# Mutating a minibinder against a TerB family protein

The target was a TerB family tellurite resistance protein from Cyanophyceae.

Target sequence: MNTYKTLLAFVLALNDLDTPLTQAEKNILGEIGDQLDAQPLAWESYTQPHLLKMITANPRLDQLYKTYQSQLNNTGDIPLELLPTPAEIQQLSNTSNFWAMKGFPPKSPPTGYDQQINNVVIVTSRSKQPETAVKKLPWEKIKHFLNNQSN

Starting binder sequence: MPAKELSEEDKAYARQDVRYFAKEMKDLAEEDPEFAKERIRRYLRASVPVFEKNGIDLKDLDELYRFYKSLQ

Here is the predicted structure of the unmutated complex.
């Protein structure tokens, strides 16, 4: 599964999670957000295995994640307009003095999916309660789209 | 399946990104040293394990760490 589908499955699972994350889980998620921000090229070598380890250690989150992973693996690309907009993501960050890093130019242009989904994870990972913060974003259109793909 | 290692091209890019980031943080520190310090802390926390995992020379990160310490 490509980078954005793994992260999208995770944020959808987190959106559906009805129990709070532990402090240990919040710390790991903060590290993942920092890695996505600072070292995006390290996704396959470091960040993805780290994220999946956190997910599999939480049975409720793992069950939700695997459901969305299956749905996303059985569909093509998600229409970009279904993702939270940059303005919506930025509004979520306004209370934390979040600054976007000006970095070395990317080797290839980031896709809209990578930019928006990475930014969701980065911003929510810096919240005191990431599992609550993610719910402030509009996910119903994506969920509806995924349900319709099976027919 | 084992985690994919970074290519030599990607390793070179990561090393150059450290130099760019350090320059940006020196500029930021003139305006907001506490925010620059927090940005550098996060960058180092994310980058050191990645460089170690992939066998990338830590020299530029060590230089960034010295700058970080100079900000108190």
């Amino acid at each position: 599964m490509n980078t954005y589908k793994t992260l999208l499955a995770f944020v959808l699972a987190l959106n559906d999670l009805d129990t709070p994350l532990t402090q240990a889980e919040k710390n790991i998620l903060g590290e993942i957000g920092d890695q996505l921000d600072a070292q995006p090229l390290a996704w396959e070598s470091y960040t993805q295995p780290h994220l999946l380890k956190m997910i599999t250690a939480n049975p409720r989150l793992d069950q939700l994640y695997k459901t969305y992973q299956s749905q996303l693996n059985n569909t093509g690309d998600i229409p970009l307009e279904l993702l939270p907009t940059p303005a919506e993501i930025q509004q979520l960050s306004n209370t934390s003095n979040f600054w976007a890093m000006k970095g070395f130019p990317p080797k290839s242009p980031p896709t809209g999916y990578d930019q928006q989904i990475n930014n969701v994870v980065i911003v929510t990972s810096r919240s005191k309660q990431p599992e609550t913060a993610v719910k402030k974003l509009p996910w119903e259109k994506i969920k509806h789209f995924l349900n319709n793909q099976s027919n | 399946m084992p985690a994919k290692e970074l290519s030599e091209e990607d390793k070179a890019y990561a090393r150059q990104d450290v130099r760019y980031f350090a320059k940006e943080m020196k500029d930021l520190a003139e305006e907001d040293p506490e925010f620059a310090k927090e940005r550098i802390r996060r960058y180092l926390r994310a980058s050191v394990p990645v460089f170690e995992k992939n066998g990338i020379d830590l020299k530029d990160l060590d230089e960034l760490y010295r700058f970080y310490k100079s900000l108190q």

All structures and outcomes here came from computational prediction, and none was measured.

## Ala3→Leu, Leu6→Lys and Ala46→Val

Binding to the target, given Ala3→Leu, Leu6→Lys and Ala46→Val, was predicted to drop. In the binder's N-terminal loop, position 3 lost the target's Ser45, and position 6 traded a nonpolar contact with target Leu41 for a salt bridge to Glu44. On the binder's second helix, Val46 kept alanine's contacts with target Asp34 and Gln35 and added Ala38.

Lost loop packing or crowding by the branched valine may have outweighed the gains, but neither was tested alone. The starting design remained the parent sequence.

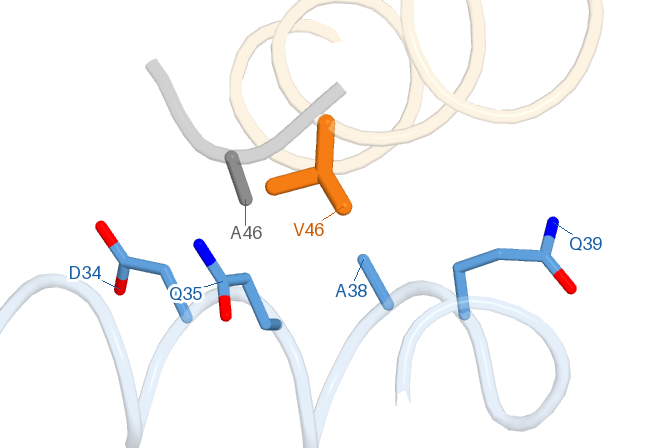
Ala46→Val, with the old side chain in gray, the new one in orange, and target Asp34, Gln35, Ala38 and Gln39 in blue. Only one of the repeated predictions is pictured each time, with dashes for its possible hydrogen bonds; the text follows the consensus of the predictions, so the two can differ.

## Phe51→Leu

In this binder, Phe51→Leu reduced predicted binding, and it was not kept. Phe51, on the second helix, had only grazed the target's Gln39, and leucine made no lasting contact. Binder Leu6 also let go of target Leu41. Since so little direct contact was at stake, the large ring may have mattered more for supporting the binder's own shape.

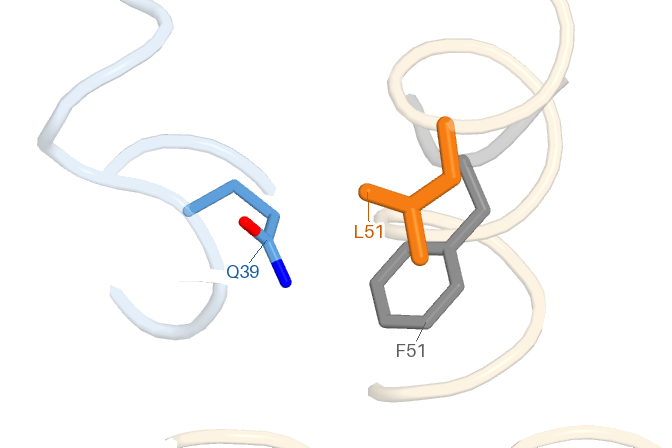
Phe51→Leu beside target Gln39.

## Lys4→Arg and Leu6→Ile

With Lys4→Arg and Leu6→Ile, predicted binding weakened, so the parent sequence stayed. Arg4 formed a salt bridge with the target's Glu44, but lacked the backbone hydrogen bond that Lys4 had made to target Ser45. Ile6 lay against target Ala42 instead of Leu41. As in the first variant, a new charge pair apparently failed to make up for other changes, which again included displaced loop contacts.

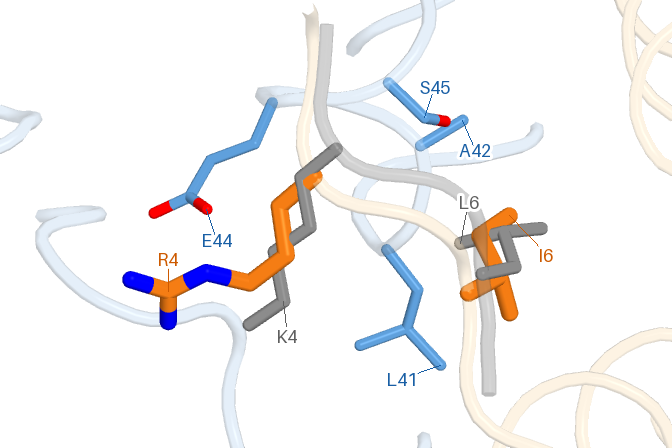
Lys4→Arg and Leu6→Ile with target Leu41, Ala42, Glu44 and Ser45.

## Lys53→His

Binding, given Lys53→His, was predicted to rise. Both residues, late in the binder's second helix, rested against the target's Tyr46. A compact imidazole ring may suit that aromatic surface better than a long, flexible lysine, although the contacts alone did not show why. This variant became the parent sequence.

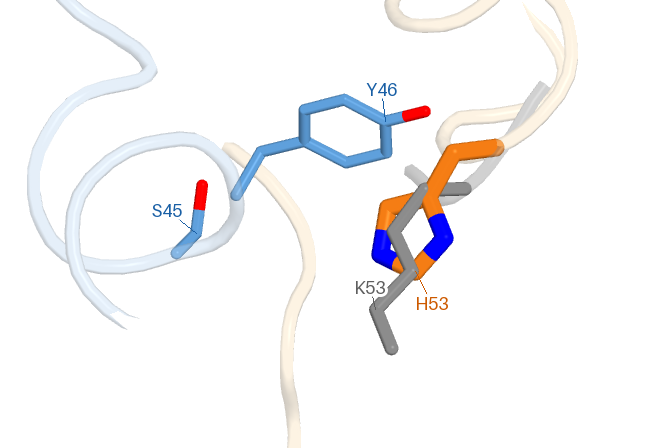
Lys53→His near target Ser45 and Tyr46.

## Tyr13→Phe and Gln16→Gly

The pair Tyr13→Phe and Gln16→Gly reduced predicted binding and was discarded. Tyr13, on the binder's first helix, had touched target Leu41 and the loop from Phe104 to Lys107, and had hydrogen-bonded to the backbone of Pro105. Phenylalanine, which lacks the hydroxyl, retained only Leu41 and Phe104.

Gly16 scarcely reached target Phe104, where glutamine had made good contact, and binder Glu9 and Tyr20 lost their hold on the same loop. Either the missing hydroxyl or glycine's tendency to loosen helices could have been responsible.

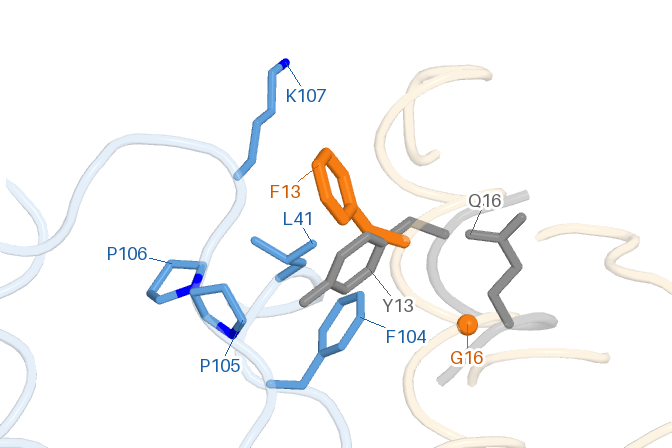
Tyr13→Phe and Gln16→Gly with target Leu41, Phe104, Pro105, Pro106 and Lys107.

## Glu5→His and Phe51→Trp

With Glu5→His and Phe51→Trp, predicted binding held steady, and the parent sequence was retained. Before and after, loop position 5 only brushed the target's Ser45, and position 51 only brushed its Gln39. That tryptophan was tolerated where leucine was not fits the idea that position 51 needs a large aromatic group for structural support.

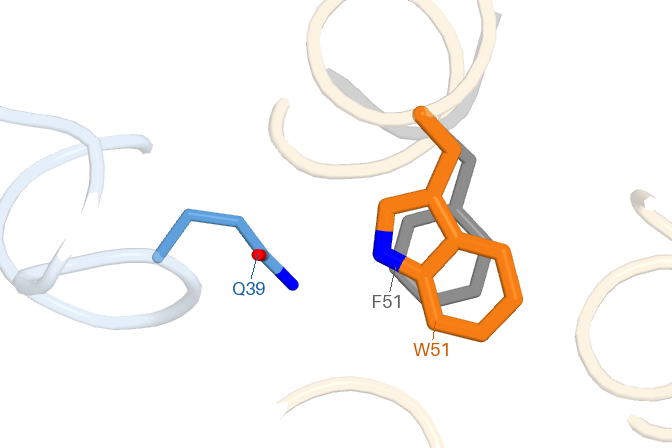
Phe51→Trp beside target Gln39.

## Glu9→Lys and Ala46→Arg

Binding, given Glu9→Lys and Ala46→Arg, was predicted to drop sharply, and the variant was dropped. No reliable placement of the binder emerged, so the new contacts could not be read. Glu9, on the first helix, had formed a salt bridge with target Lys107, and Ala46 had sat against target Asp34 and Gln35. Charge reversal could have caused repulsion at the first site, and arginine may have been too bulky for the second.

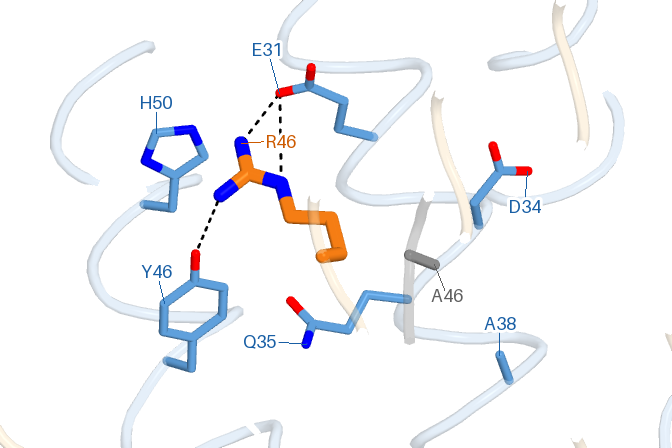
Ala46→Arg with target residues including Glu31, Asp34, Gln35 and Ala38.

## Tyr20→Trp

In this binder, Tyr20→Trp reduced predicted binding and was not carried forward. Tyr20, on the first helix, had lain against the target's Gly103 and Phe104, whereas tryptophan found no stable partner. Binder Tyr13 and Gln16 also lost Phe104. The larger ring probably fitted poorly and disturbed the neighbors that shared this target residue.

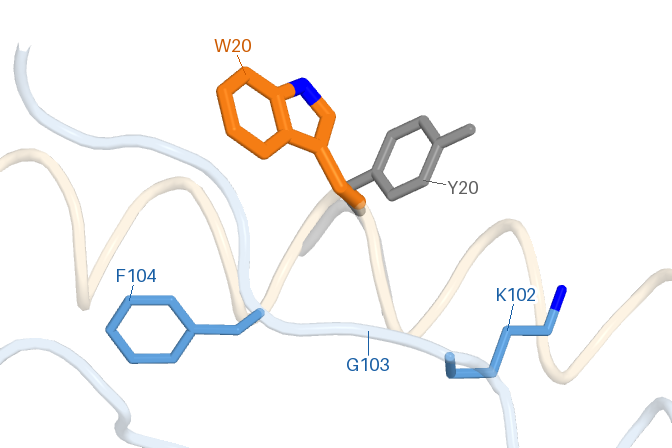
Tyr20→Trp near target Lys102, Gly103 and Phe104.

## Met1→His and Ala46→Gly

With Met1→His and Ala46→Gly, predicted binding improved, and both entered the parent sequence. Position 1, at the binder's tip, did not engage the target in either form. Gly46 made only light contact with target Asp34, Gln35, Ala38 and Gln39. Elsewhere, binder Lys4 gained a salt bridge to target Glu44, and binder Arg39 regained a contact with target Met101.

Removing the methyl group may have let the binder's helix settle closer to the target's. That would fit the poorer variants carrying valine or arginine here, although position 46 was never mutated alone.

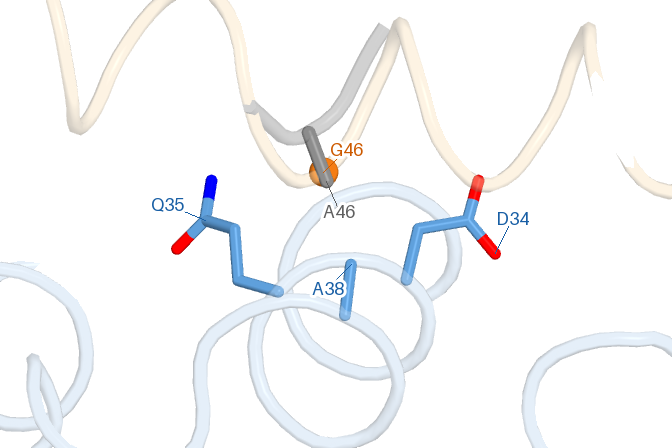
Ala46→Gly facing target Asp34, Gln35 and Ala38.

## Asp17→Asn, Met25→Ser and Val50→Lys

Binding, given Asp17→Asn, Met25→Ser and Val50→Lys, was predicted to fall steeply, so the parent sequence stood. On the first helix, position 17 stayed against target Phe104, while position 25 lost a marginal contact with target Met101.

On the second helix, Val50 had nestled among target Gln39, Ala42 and Tyr46, but lysine reached only Tyr46. Binder Ser47 and His53 also lost their packing against target Gln39 and Tyr46, respectively. A long, charged side chain in this snug site was a plausible culprit, though not a proven one.

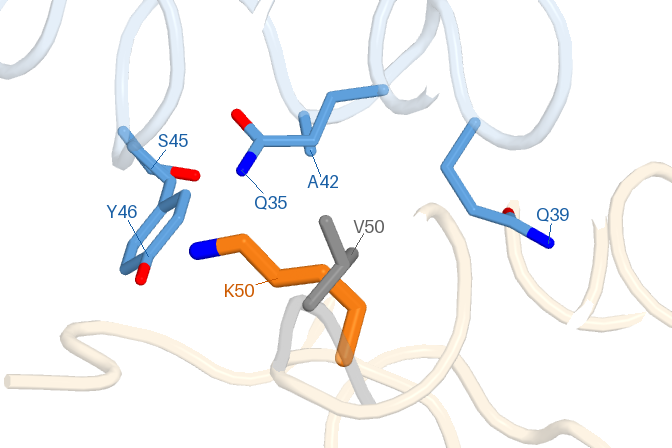
Val50→Lys with target Gln35, Gln39, Ala42, Ser45 and Tyr46.

## Asp17→Ser, Arg42→His and Arg45→His

Together, Asp17→Ser, Arg42→His and Arg45→His boosted predicted binding, and all three joined the parent sequence. Ser17 kept the contact with target Phe104 without placing a charge beside its ring. On the second helix, Arg42 had touched target Asp34 but also lay close to the like-charged Arg126. His42 hydrogen-bonded to both.

Binder Arg45 had formed a salt bridge with target Asp34 and a hydrogen bond to the backbone of Gly30. His45 gave these up, stayed against Glu31 and hydrogen-bonded to Asp34. Histidine is mostly neutral and can donate or accept hydrogen bonds, so it may suit this patch of mixed charge. The separate contributions of the mutations remained unknown.

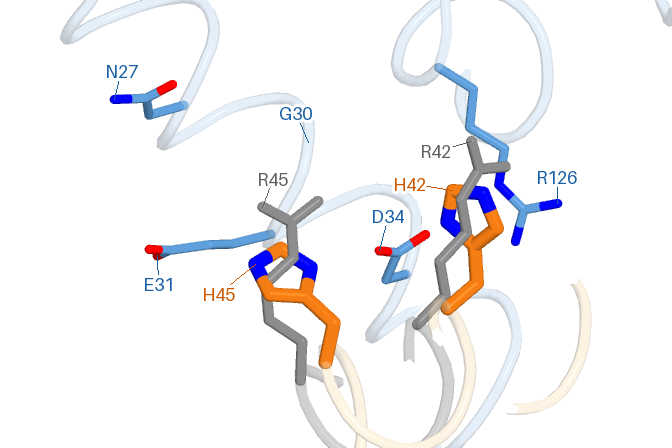
Arg42→His and Arg45→His with target Asn27, Gly30, Glu31, Asp34 and Arg126.

## Tyr20→Val and His45→Tyr

With Tyr20→Val and His45→Tyr, predicted binding weakened greatly, and neither was kept. Val20 no longer reached the target's Gly103 and Phe104. Tyr45 still touched target Asp34, but lost the hydrogen bond to it and the contact with Glu31. Binder Glu9 also lost its salt bridge to target Lys107. Both binder helices thus gave up contacts at once, which may explain the size of the loss.

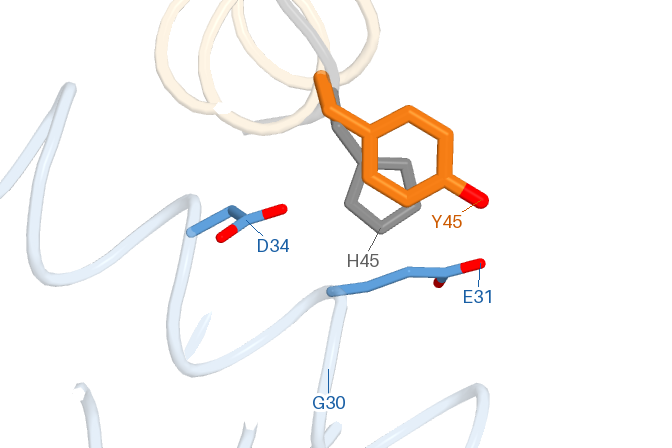
His45→Tyr near target Gly30, Glu31 and Asp34.

## Asp10→Glu

Binding, given Asp10→Glu, was predicted to stay level, and the parent sequence kept aspartate. Asp10, on the first helix, had leaned on target Leu41 and formed a salt bridge with Lys107. The longer glutamate lost the bridge and only skimmed Leu41. That charge pair therefore seemed dispensable, perhaps because binder Glu9 also paired with Lys107.

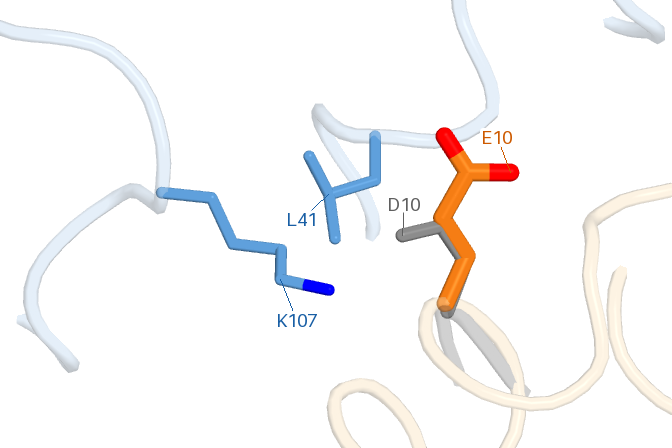
Asp10→Glu with target Leu41 and Lys107.

## Ala14→Leu

In this binder, Ala14→Leu did not appreciably alter predicted binding and was not adopted. Ala14, on the first helix, had been just within reach of target Gln39, while leucine made a nonpolar contact with target Leu41. Binder Glu24 and Met25 also gained contact with target Met101. The added packing brought no clear benefit, possibly because binder Leu6, Asp10 and Tyr13 already covered Leu41.

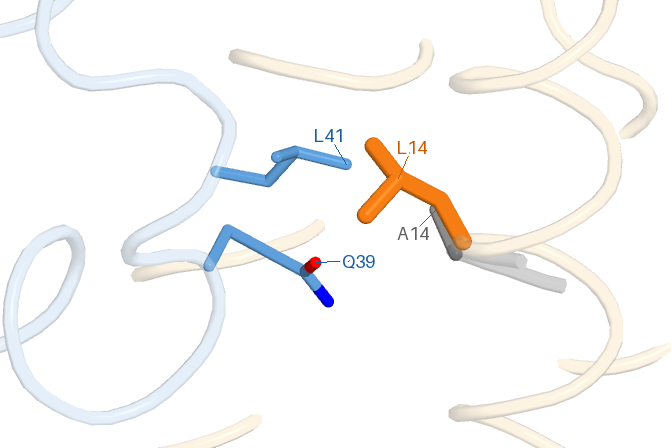
Ala14→Leu near target Gln39 and Leu41.

## Leu28→Phe

With Leu28→Phe, predicted binding held steady, leaving the parent sequence unchanged. Leu28, late in the first helix, had made no persistent contact with the target. Phenylalanine reached target Asn97, as did binder Phe35. A polar side chain at the edge of the interface probably offered these rings little hydrophobic surface to bury.

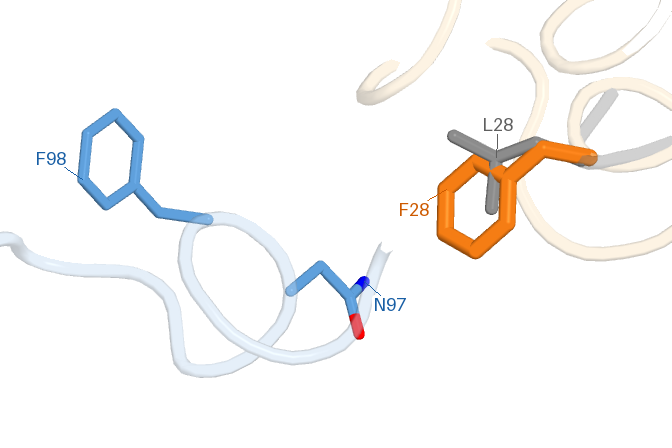
Leu28→Phe near target Asn97 and Phe98.

## Asp10→Glu, Leu28→Met and Val50→Ala

Binding, given Asp10→Glu, Leu28→Met and Val50→Ala, was predicted to stay about level, and the variant was set aside. Glu10 touched target Leu41 and Pro106 without the salt bridge to Lys107, and Met28 reached target Asn94. Ala50 retained only Tyr46 of valine's target partners, losing Gln35, Gln39 and Ala42. The binder also sat differently on the target, so this was weak evidence that alanine could replace valine in the original arrangement.

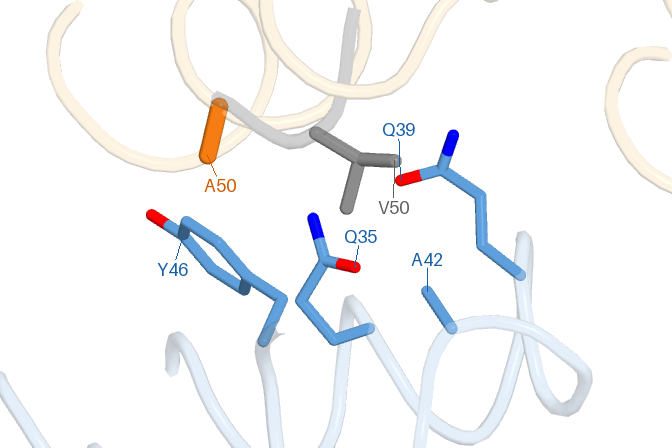
Val50→Ala with target Gln35, Gln39, Ala42 and Tyr46.

## Glu5→Gln and Glu38→Met

The pair Glu5→Gln and Glu38→Met left predicted binding essentially unaltered and was not retained. Loop position 5 stayed at the fringe of target Ser45, and position 38, on the second helix, stayed clear of the target. Neither negative charge appeared to matter much to the interface.

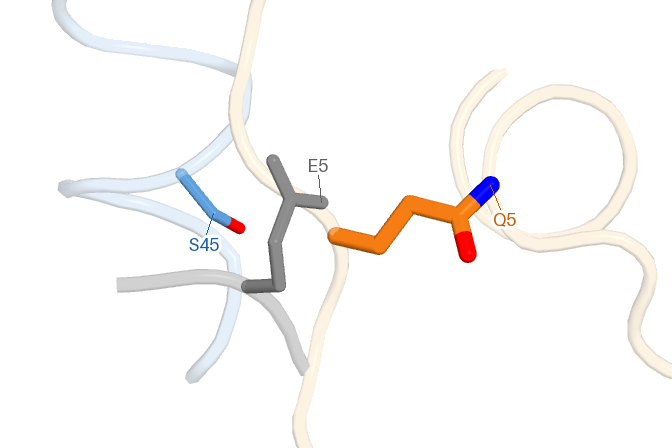
Glu5→Gln beside target Ser45.

## Glu24→Asn

With Glu24→Asn, predicted binding held steady, and the parent sequence kept glutamate. Glu24, on the first helix, had touched target Lys102 and hydrogen-bonded to the backbone of Gly103. The shorter asparagine did neither. These contacts seemed to contribute little, perhaps because water could readily replace them.

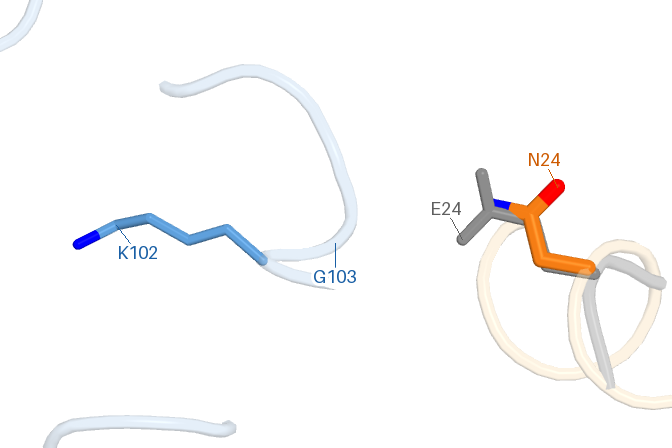
Glu24→Asn near target Lys102 and Gly103.

## The final design

The best design carried Met1→His, Asp17→Ser, Arg42→His, Arg45→His, Ala46→Gly and Lys53→His. It was predicted to bind far better than the starting design, and its interface was modelled with confidence.

Final binder sequence: HPAKELSEEDKAYARQSVRYFAKEMKDLAEEDPEFAKERIRHYLHGSVPVFEHNGIDLKDLDELYRFYKSLQ

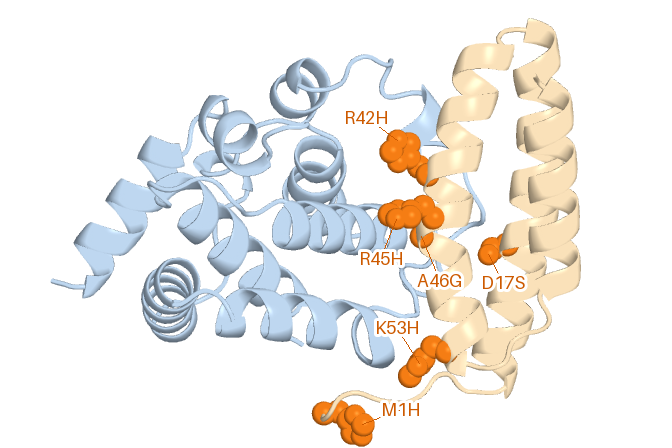
The final complex, with the target in pale blue, the binder in pale orange and the side chains that differ from the start as orange spheres.

## What the predictions favored for this target

Against the target's loop from Gly103 to Lys107, the predictions favored tyrosines at binder positions 13 and 20. Tyr13 supplied both a ring and a hydrogen bond, while variants with a larger or smaller residue at 20 lost contact there. Gln16 and Ser17 completed the cover of target Phe104. Nearby, the better designs kept binder Glu9 opposite target Lys107 and binder Leu6 against target Leu41.

Along the target helix bearing Asp34, they favored compact hydrogen-bonding residues, histidines at binder positions 42 and 45, with glycine at 46. These preferences were inferred from combined mutations. Around target Gln39 and Tyr46, the best design used a hydrogen bond from Ser47, nonpolar Pro49 and Val50, and His53, the one gain traced to a single mutation. A large aromatic residue at binder position 51 seemed to support this region.

The predictions argued against bulk at binder position 46, lysine at 9 or 50, and displacing the N-terminal loop for a salt bridge, though each came with other mutations. Adding hydrophobic bulk at 14 or 28 brought no clear predicted gain.